Fitting a minibinder to an acyl-CoA thioester hydrolase

On the acyl-CoA thioester hydrolase from Succinivibrio, a helical surface rich in acidic side chains lies beside strands and loops that carry several hydrophobic ones. A 76-residue minibinder covers this patch with its first two helices. None of the binders here has been made or tested, so every structure and every effect on binding is a prediction.

Target sequence: MYRKPEFIISHESIIPISFHDTDAMRIVWHGNYIKFFELAREDMFNAFDFGYDMMKKHIFAMPIIECACKYRKPLKVTDKCARVVSMMTQCEGKIEIHYEVYALNSDELCAYGHTAQVMIDARTSELLFATPKPLLEAIEAFRVKKENE

Starting binder: MSDEAFKRASKLSKGLNSAARKLLKRGDPNWEKYARIQTDHLQFTLNSEKYDPEEFEKELDEYEKALKEAEEILKR

Computed backbone of the complex, before any changes:
Amino acid sequence: MYRKPEFIISHESIIPISFHDTDAMRIVWHGNYIKFFELAREDMFNAFDFGYDMMKKHIFAMPIIECACKYRKPLKVTDKCARVVSMMTQCEGKIEIHYEVYALNSDELCAYGHTAQVMIDARTSELLFATPKPLLEAIEAFRVKKENE
Amino acid sequence: MSDEAFKRASKLSKGLNSAARKLLKRGDPNWEKYARIQTDHLQFTLNSEKYDPEEFEKELDEYEKALKEAEEILKR
């Protein structure tokens, strides 16, 4: 049975489903859930002000090292959009994000999963064992901001 | 691509997300248009290597125009 993880910060993204996301049976093709995760993750990083500009400024990259998705209820084009809740569960040493996927106006879980990213020095490709301080600061600032809303 | 261009892109993404969500919350049918524009913007930034700096800024001008349109609708 799925249980929502405890998380540091979360973000909700609204991603419209297009006909191009579905198979011949008009069900969202399972691989497109990974695309939903990717879009939701970029949206989340923009929300806490740590987009590509900040990674480039601080000269590191964040490759994906793990990605998984579990499917419960299919999304269809008639559901209009995937509502994706991204939950960062770890940010020290690696970034781990869990995702929940719902149809637009439903609390019924359609899919869930996670990604894990490491940080590497963009110049040398060496693994960074510690998360860069600017990233930790951005995450903490967002967490505090959300508590005051 | 410059840090400032990516910062502009990030700010536009936040604005588009906020506008689409506000439109959705009040039942405005325009929500879907701007949610799709925001999603396109996310995909555009994921594919940033396809653009030289001038092309990238030109595309951002179009996204900024879209955000201003959504903000005008929200003022009504």
């Amino acid at each position: 049975m799925y249980r929502k993880p405890e998380f540091i910060i979360s973000h909700e993204s609204i991603i419209p489903i297009s006909f191009h996301d579905t198979d011949a049976m008009r069900i969202v093709w399972h691989g497109n859930y990974i695309k939903f995760f990717e879009l939701a993750r970029e949206d989340m990083f923009n929300a806490f002000d740590f987009g590509y500009d900040m990674m480039k400024k601080h000269i590191f990259a964040m490759p994906i090292i793990e990605c998984a998705c579990k499917y419960r209820k299919p999304l269809k084009v008639t559901d209009k959009c995937a509502r994706v809740v991204s939950m960062m569960t770890q940010c020290e040493g690696k970034i781990e994000i869990h995702y929940e996927v719902y149809a637009l106006n439903s609390d019924e879980l359609c899919a869930y999963g996670h990604t894990a990213q490491v940080m590497i020095d963009a110049r040398t490709s060496e693994l960074l064992f510690a998360t860069p301080k600017p990233l930790l600061e951005a995450i903490e600032a967002f967490r505090v901001k959300k508590e005051n809303e | 691509m410059s840090d400032e261009a990516f910062k502009r892109a990030s700010k536009l993404s936040k604005g588009l997300n906020s506008a689409a969500r506000k439109l959705l919350k009040r039942g405005d049918p325009n929500w879907e248009k701007y949610a799709r524009i925001q999603t396109d913007h996310l995909q555009f930034t994921l594919n940033s290597e396809k653009y030289d700096p001038e092309e990238f800024e030109k595309e951002l001008d179009e996204y900024e125009k879209a955000l201003k349109e959504a903000e005008e609708i929200l003022k009504r």

Each variant is built on the best design so far, called the template, and compared with it. The starting binder is the first template.

In this binder, M1W, S10N and R36K together are predicted not to alter binding. On helix 1, N10 keeps the serine's hydrogen bond to target N46 and also reaches that residue's backbone, while on helix 2, K36 rests on target P16 as the arginine does. However, W1 gives up a backbone hydrogen bond to target K56, and binder K7 leaves target D53. Gains and losses may cancel, and the template stays.

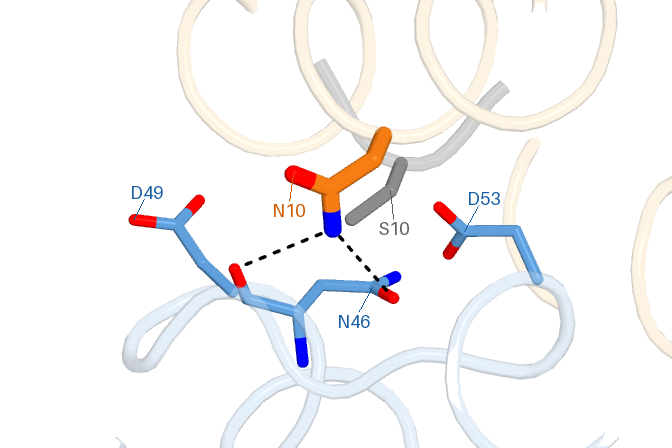
S10N beside target N46, D49 and D53, with the old side chain in gray, the new one in orange and target residues in blue. Throughout, dashed lines are the polar contacts of just the one model drawn; some don't hold up in repeat predictions, and the text doesn't count them.

The R36V, T39F and L46R variant is set against the template, and its predicted binding is about the same. On helix 2, F39 spreads over target I14, I15, P16, L39 and D43, and V36 still meets P16. Binder R46 stays against target Y52 and forms salt bridges with E38 and E42. Binder M1, F6 and K7 all lose contacts, possibly offsetting these additions. None of the mutations is kept.

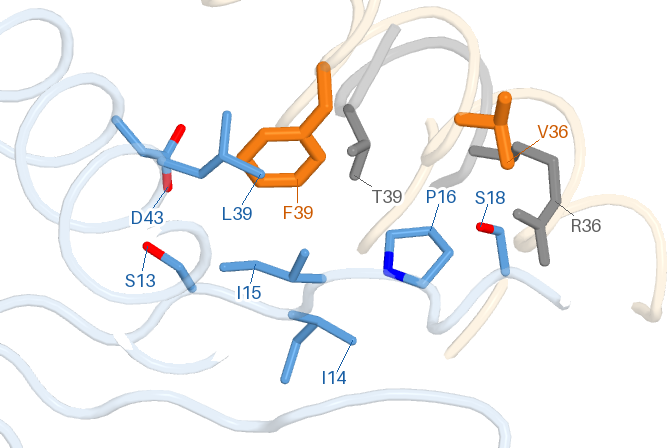
T39F and R36V, with target residues including I14, P16, L39 and D43.

As for W31V, the binder is predicted to end up binding far better. The tryptophan on helix 2 lies against target C81 and L104, whereas the valine meets target I14, a natural partner for a small, branched hydrophobic group. Binder N17 gains a hydrogen bond to the backbone of target E12, although binder M1 and F6 lose their hold on target K56. Removing the bulky ring may let the helices settle better against the strand. This variant becomes the template.

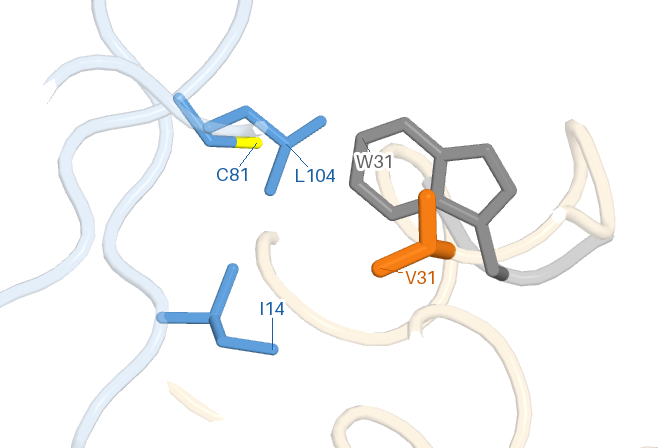
W31V with target I14, C81 and L104.

Once S48A is made, the modelled interaction with the target is weakened. The serine on helix 2 only grazes target Y52, and the alanine has no lasting contact. So faint a touch does not readily explain the loss. The template keeps S48.

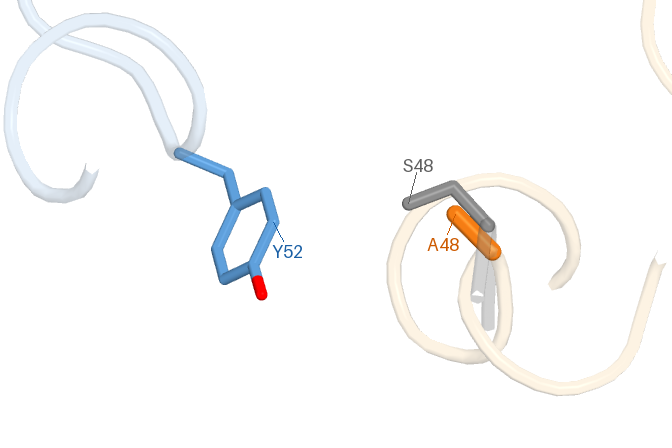
S48A near target Y52.

In this binder, R21W, L24D and A35L are expected to reduce binding sharply, and the variant cannot be placed reliably on the target. In the template, all three positions touch target I14, while R21 pairs with target E12 and L24 also leans on target R83 and L104. Losing a charge pair, putting an acid among hydrophobic groups and crowding the alanine's space could each contribute. All three mutations are dropped.

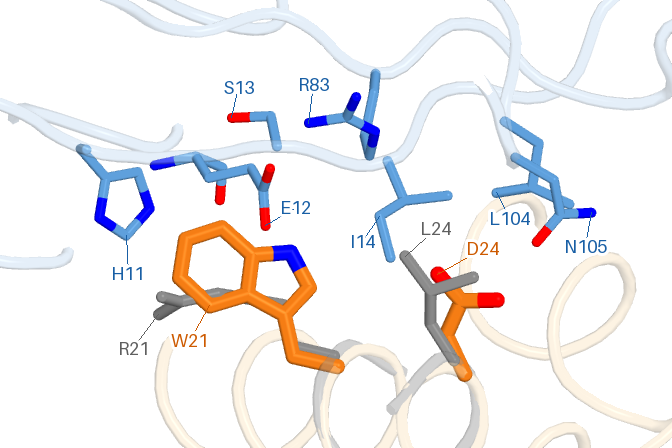
R21W and L24D laid onto the template's pose, near target E12, I14, R83 and L104.

Set against the template, the D3K and R36V variant is far inferior in predicted binding. Neither side chain at position 3 on helix 1 holds a steady contact, and V36 still sits on target P16, so the contacts offer no explanation. The earlier tolerance of R36V might point to the charge reversal, but that variant has a different template and different companions. The template is unchanged.

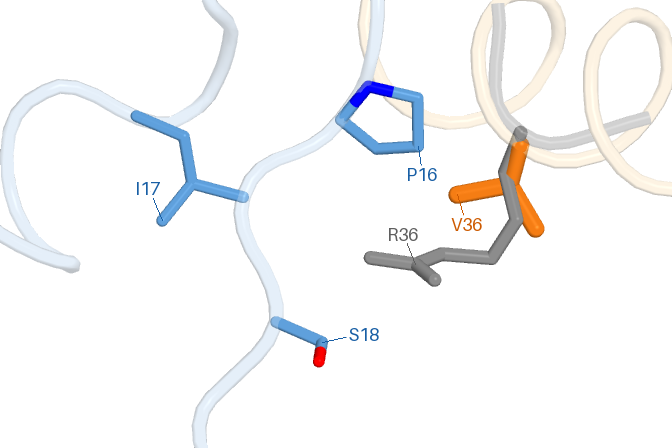
R36V with target P16, I17 and S18.

As for R21L, the binder ends up binding worse in the prediction. Leucine still lies against target E12 and I14 but cannot form the arginine's salt bridge with E12. That loss plausibly matters in this template, even though binder E49 picks up a salt bridge with target K56. R21 stays.

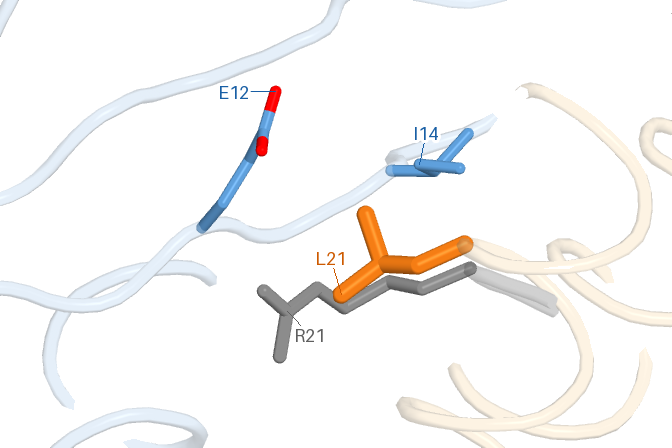
R21L beside target E12 and I14.

Once S10G and H41N are made, the computed interaction is strengthened. By now S10 only brushes target N46 and D49, and glycine just brushes N46. Position 41 on helix 2 has no stable target contact before or after. Binder M1 regains its backbone hydrogen bond to target K56, while R21 loses its salt bridge with target E12. The binder may sit a little differently, but neither mutation can be credited alone. Both enter the template.

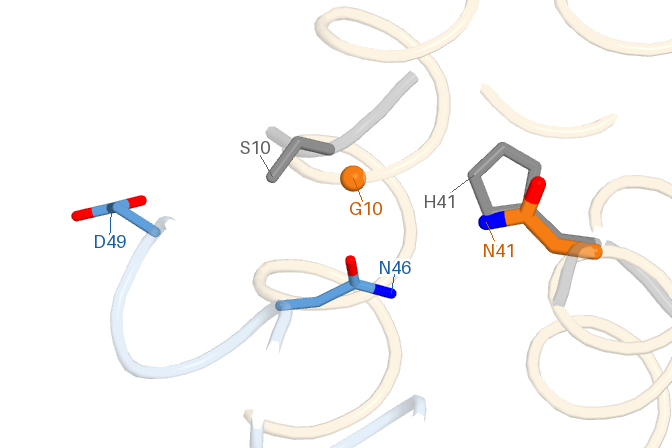
S10G and H41N, shown with target N46 and D49.

In this binder, S2Q and K14P are predicted to reduce binding. K14 on helix 1 lies along target N46 and A47 and forms a salt bridge with D49. Proline keeps only the N46 contact and, lacking a backbone amide hydrogen, may also distort the helix. Near the binder's tip, Q2 loses the serine's light touch on target K56. The pair is set aside.

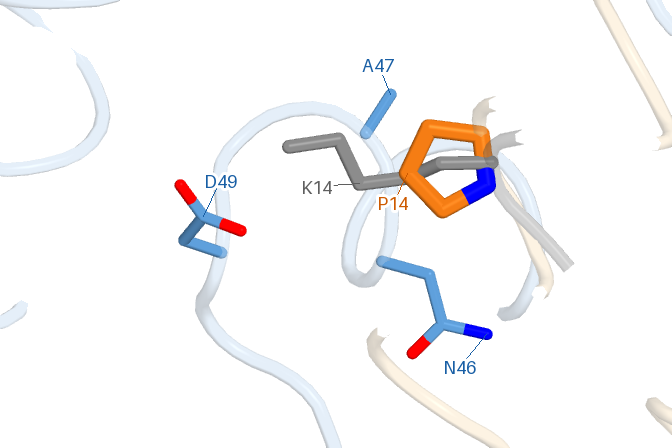
K14P with target N46, A47 and D49.

The D3W, E32Y and L46R variant is compared with the template, and its predicted binding is far inferior, with no dependable arrangement on the target. In the template, D3 now forms a salt bridge with target K56, E32 rests against target K80 and C81, and L46 sits among target E38, E42 and Y52. Tryptophan cannot keep that salt bridge, but with three sites changed the cause is unclear. Nothing carries forward.

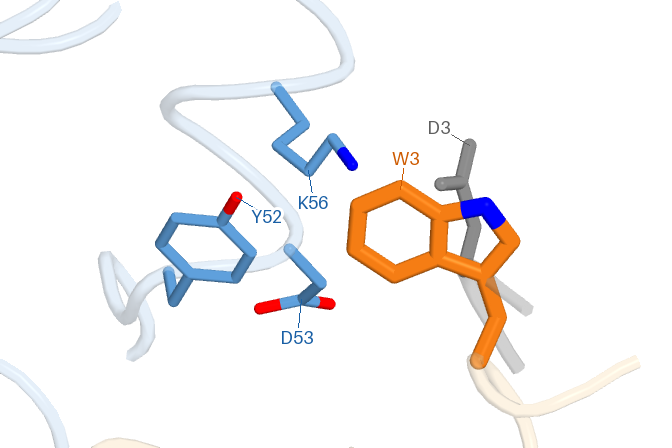
D3W with target Y52, D53 and K56.

As for E32R with L46F, the binder is expected to bind far worse, and again its position is uncertain. Arginine would put a positive charge beside target K80, and a rigid phenyl ring may not fit the leucine's place by target E38, E42 and Y52. Either could be responsible, and neither is kept.

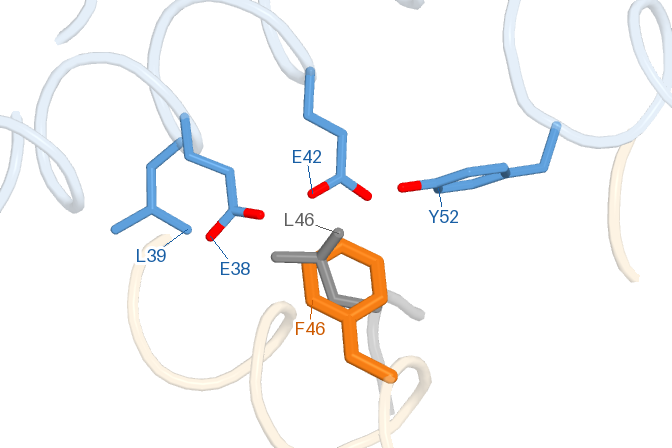
L46F laid onto the template's pose, among target E38, L39, E42 and Y52.

Once T39A is made, the predicted interaction is preserved at about the template's level. Alanine touches target P16 just as threonine does, suggesting that the hydroxyl adds little at this spot on helix 2. The template stays as it is.

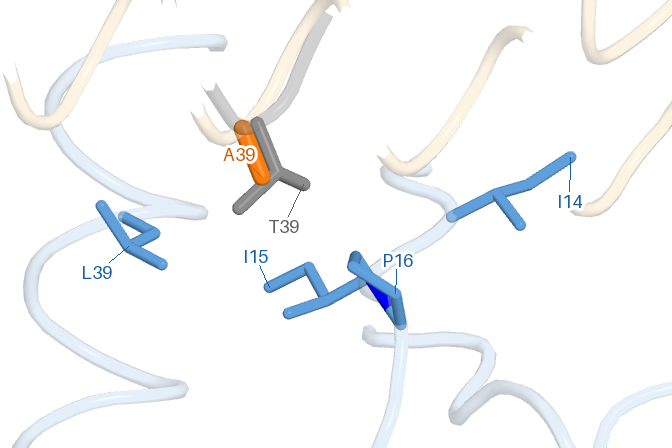
T39A with target I14, I15, P16 and L39.

In this binder, Q38N, T39A and F44L together boost predicted binding. The shorter N38 retains the hydrogen bond to target D43, A39 stays on target P16, and position 44 has no steady contact either way. Across on helix 1, S13 gains a hydrogen bond to target D43, and N17 bonds to target H11 and the backbone of I14, though binder L24 and V31 leave I14. Smaller side chains on helix 2 may let this polar network form. Since T39A alone changes little, the gain probably needs at least one of the others. All three join the template.

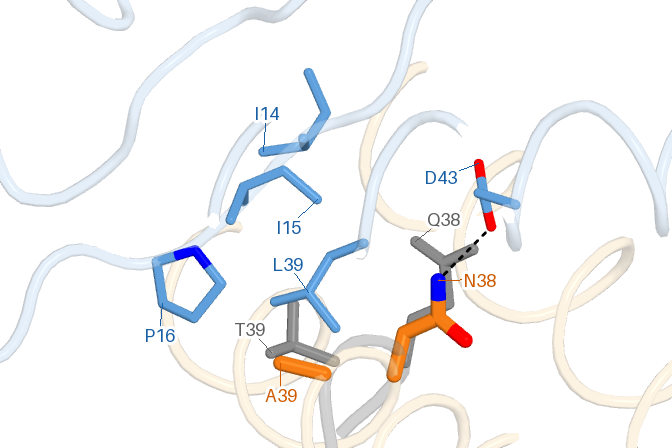
T39A and Q38N, with target residues including I14, P16, L39 and D43.

Next to the template, the F6W and R36L variant is far inferior in computed binding and has no trustworthy placement. The template's F6, on helix 1, nestles against target Y52, D53 and K56, where tryptophan may be too large. Its R36 lies on target P16 and hydrogen bonds to the backbone of I17, a bond that a leucine side chain cannot make. The effects cannot be separated, and both mutations are dropped.

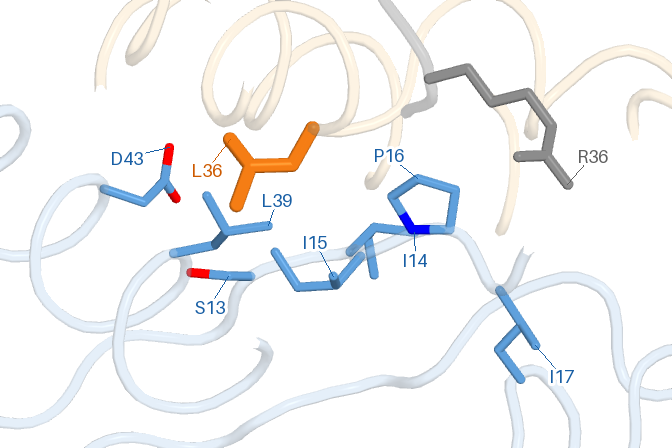
R36L laid onto the template's pose, with target residues including I14, P16 and I17.

As for R21L with Q43R, the binder is predicted to bind about as well as before. L21 again gives up the salt bridge with target E12, while R43 on helix 2 settles against target L39, which the glutamine hardly reaches. That contact may compensate, or this template may depend less on the salt bridge. The template remains in place.

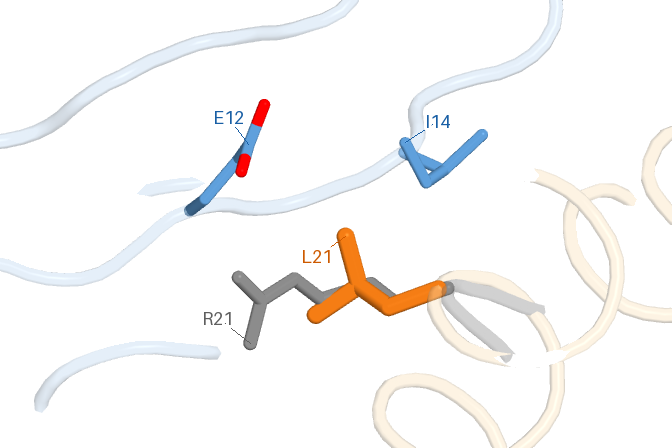
R21L with target E12 and I14.

Once L46A is made, the modelled interaction is severely undermined. Leucine fits against target Y52, E38 and E42, whereas alanine holds none of them. Binder M1 also loses target K56, and F6 loses target D53 and K56. This lone mutation suggests that a long side chain at position 46 steadies that whole end of the interface. L46 stays.

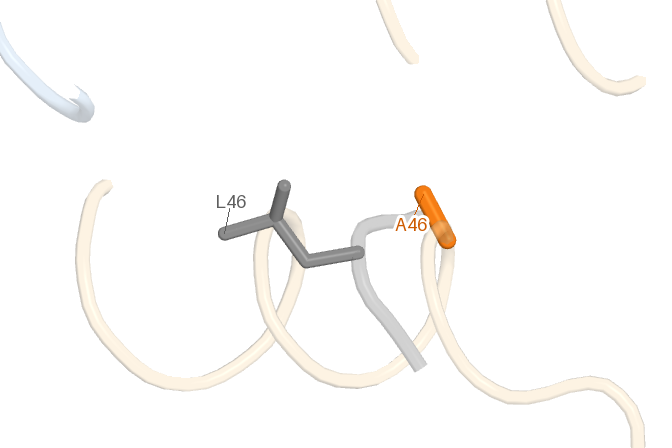
L46A, with the old binder laid onto the new pose and no target residue close enough to draw.

In this binder, D3S, L24D and L46K are expected to reduce binding. S3 loses the salt bridge with target K56, and D24 trades packing against target R83 and L104 for a hydrogen bond to N105. Binder K46 pairs with target E38 but leaves E42 and Y52. The new polar contacts apparently fail to repay the losses, and the variant is set aside.

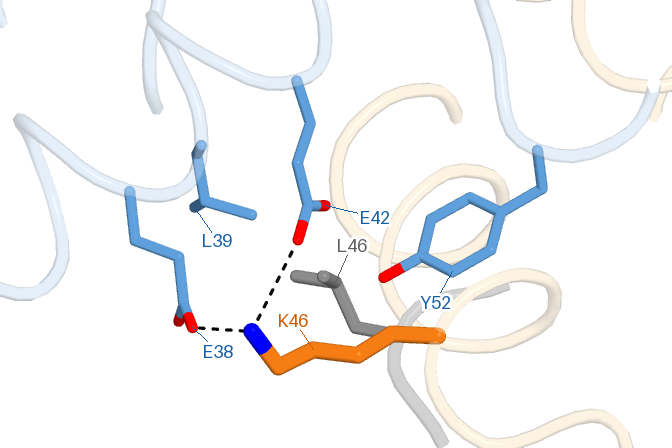
L46K with target E38, L39, E42 and Y52.

The A35I and L42M variant is set against the template, and its predicted binding is far inferior. On helix 2, M42 keeps the leucine's contacts with target L39, E42 and D43, and I35 extends beyond target I14 to P16 and C81. Yet binder N17 loses its hydrogen bonds to target H11 and the backbone of E12 and I14. Added bulk may push helix 1 off the strand, though neither mutation is tried alone. Neither is kept.

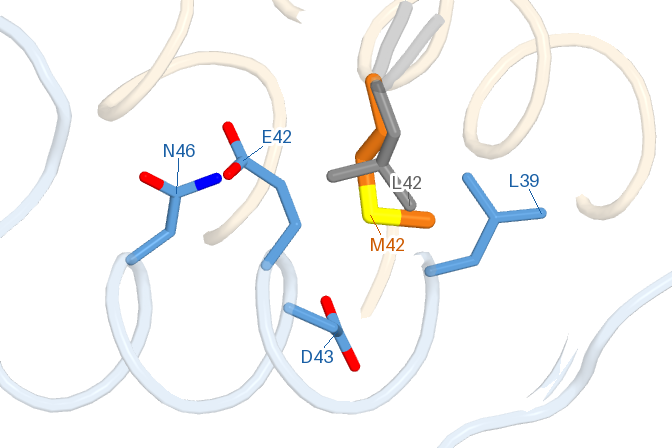
L42M with target L39, E42, D43 and N46.

The best design overall carries S10G, W31V, Q38N, T39A, H41N and F44L. It is predicted to bind far better than the start, with a confidently modelled interface.

Final binder: MSDEAFKRAGKLSKGLNSAARKLLKRGDPNVEKYARINADNLQLTLNSEKYDPEEFEKELDEYEKALKEAEEILKR

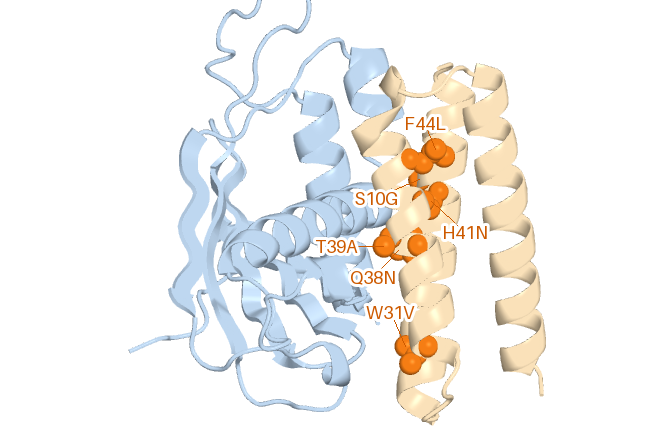
The final complex, with the target in pale blue, the binder in pale orange and side chains that differ from the start as orange spheres.

Over the target's helical surface, the predictions favor hydrophobic packing from binder F6, L42 and L46 against target Y52, L39 and their charged neighbours. The evidence is clearest at position 46, where leucine serves well, alanine is very costly and arginine is tolerated in one combination. Around this packing, the best design matches charges, with binder D3, K14 and R21 facing target K56, D49 and E12, respectively, although the value of R21 seems to depend on context. Short polar side chains fill the middle, where binder S13, N17 and N38 hydrogen bond to target D43 and N17 also reaches the strand.

Near target I14, P16 and L104, the predictions favor compact hydrophobic side chains, above all valine instead of tryptophan at binder position 31, alongside leucine at 24 and alanine at 35. Position 39 is more forgiving, and serine is preferred to alanine at 48 for reasons the contacts leave open. Variants with several mutations suggest avoiding bulk at 35, an acid at 24, proline at 14 and the loss of the acids at 3 and 32. A side chain that touches more of this target does not necessarily improve predicted binding, especially when contacts elsewhere slip away.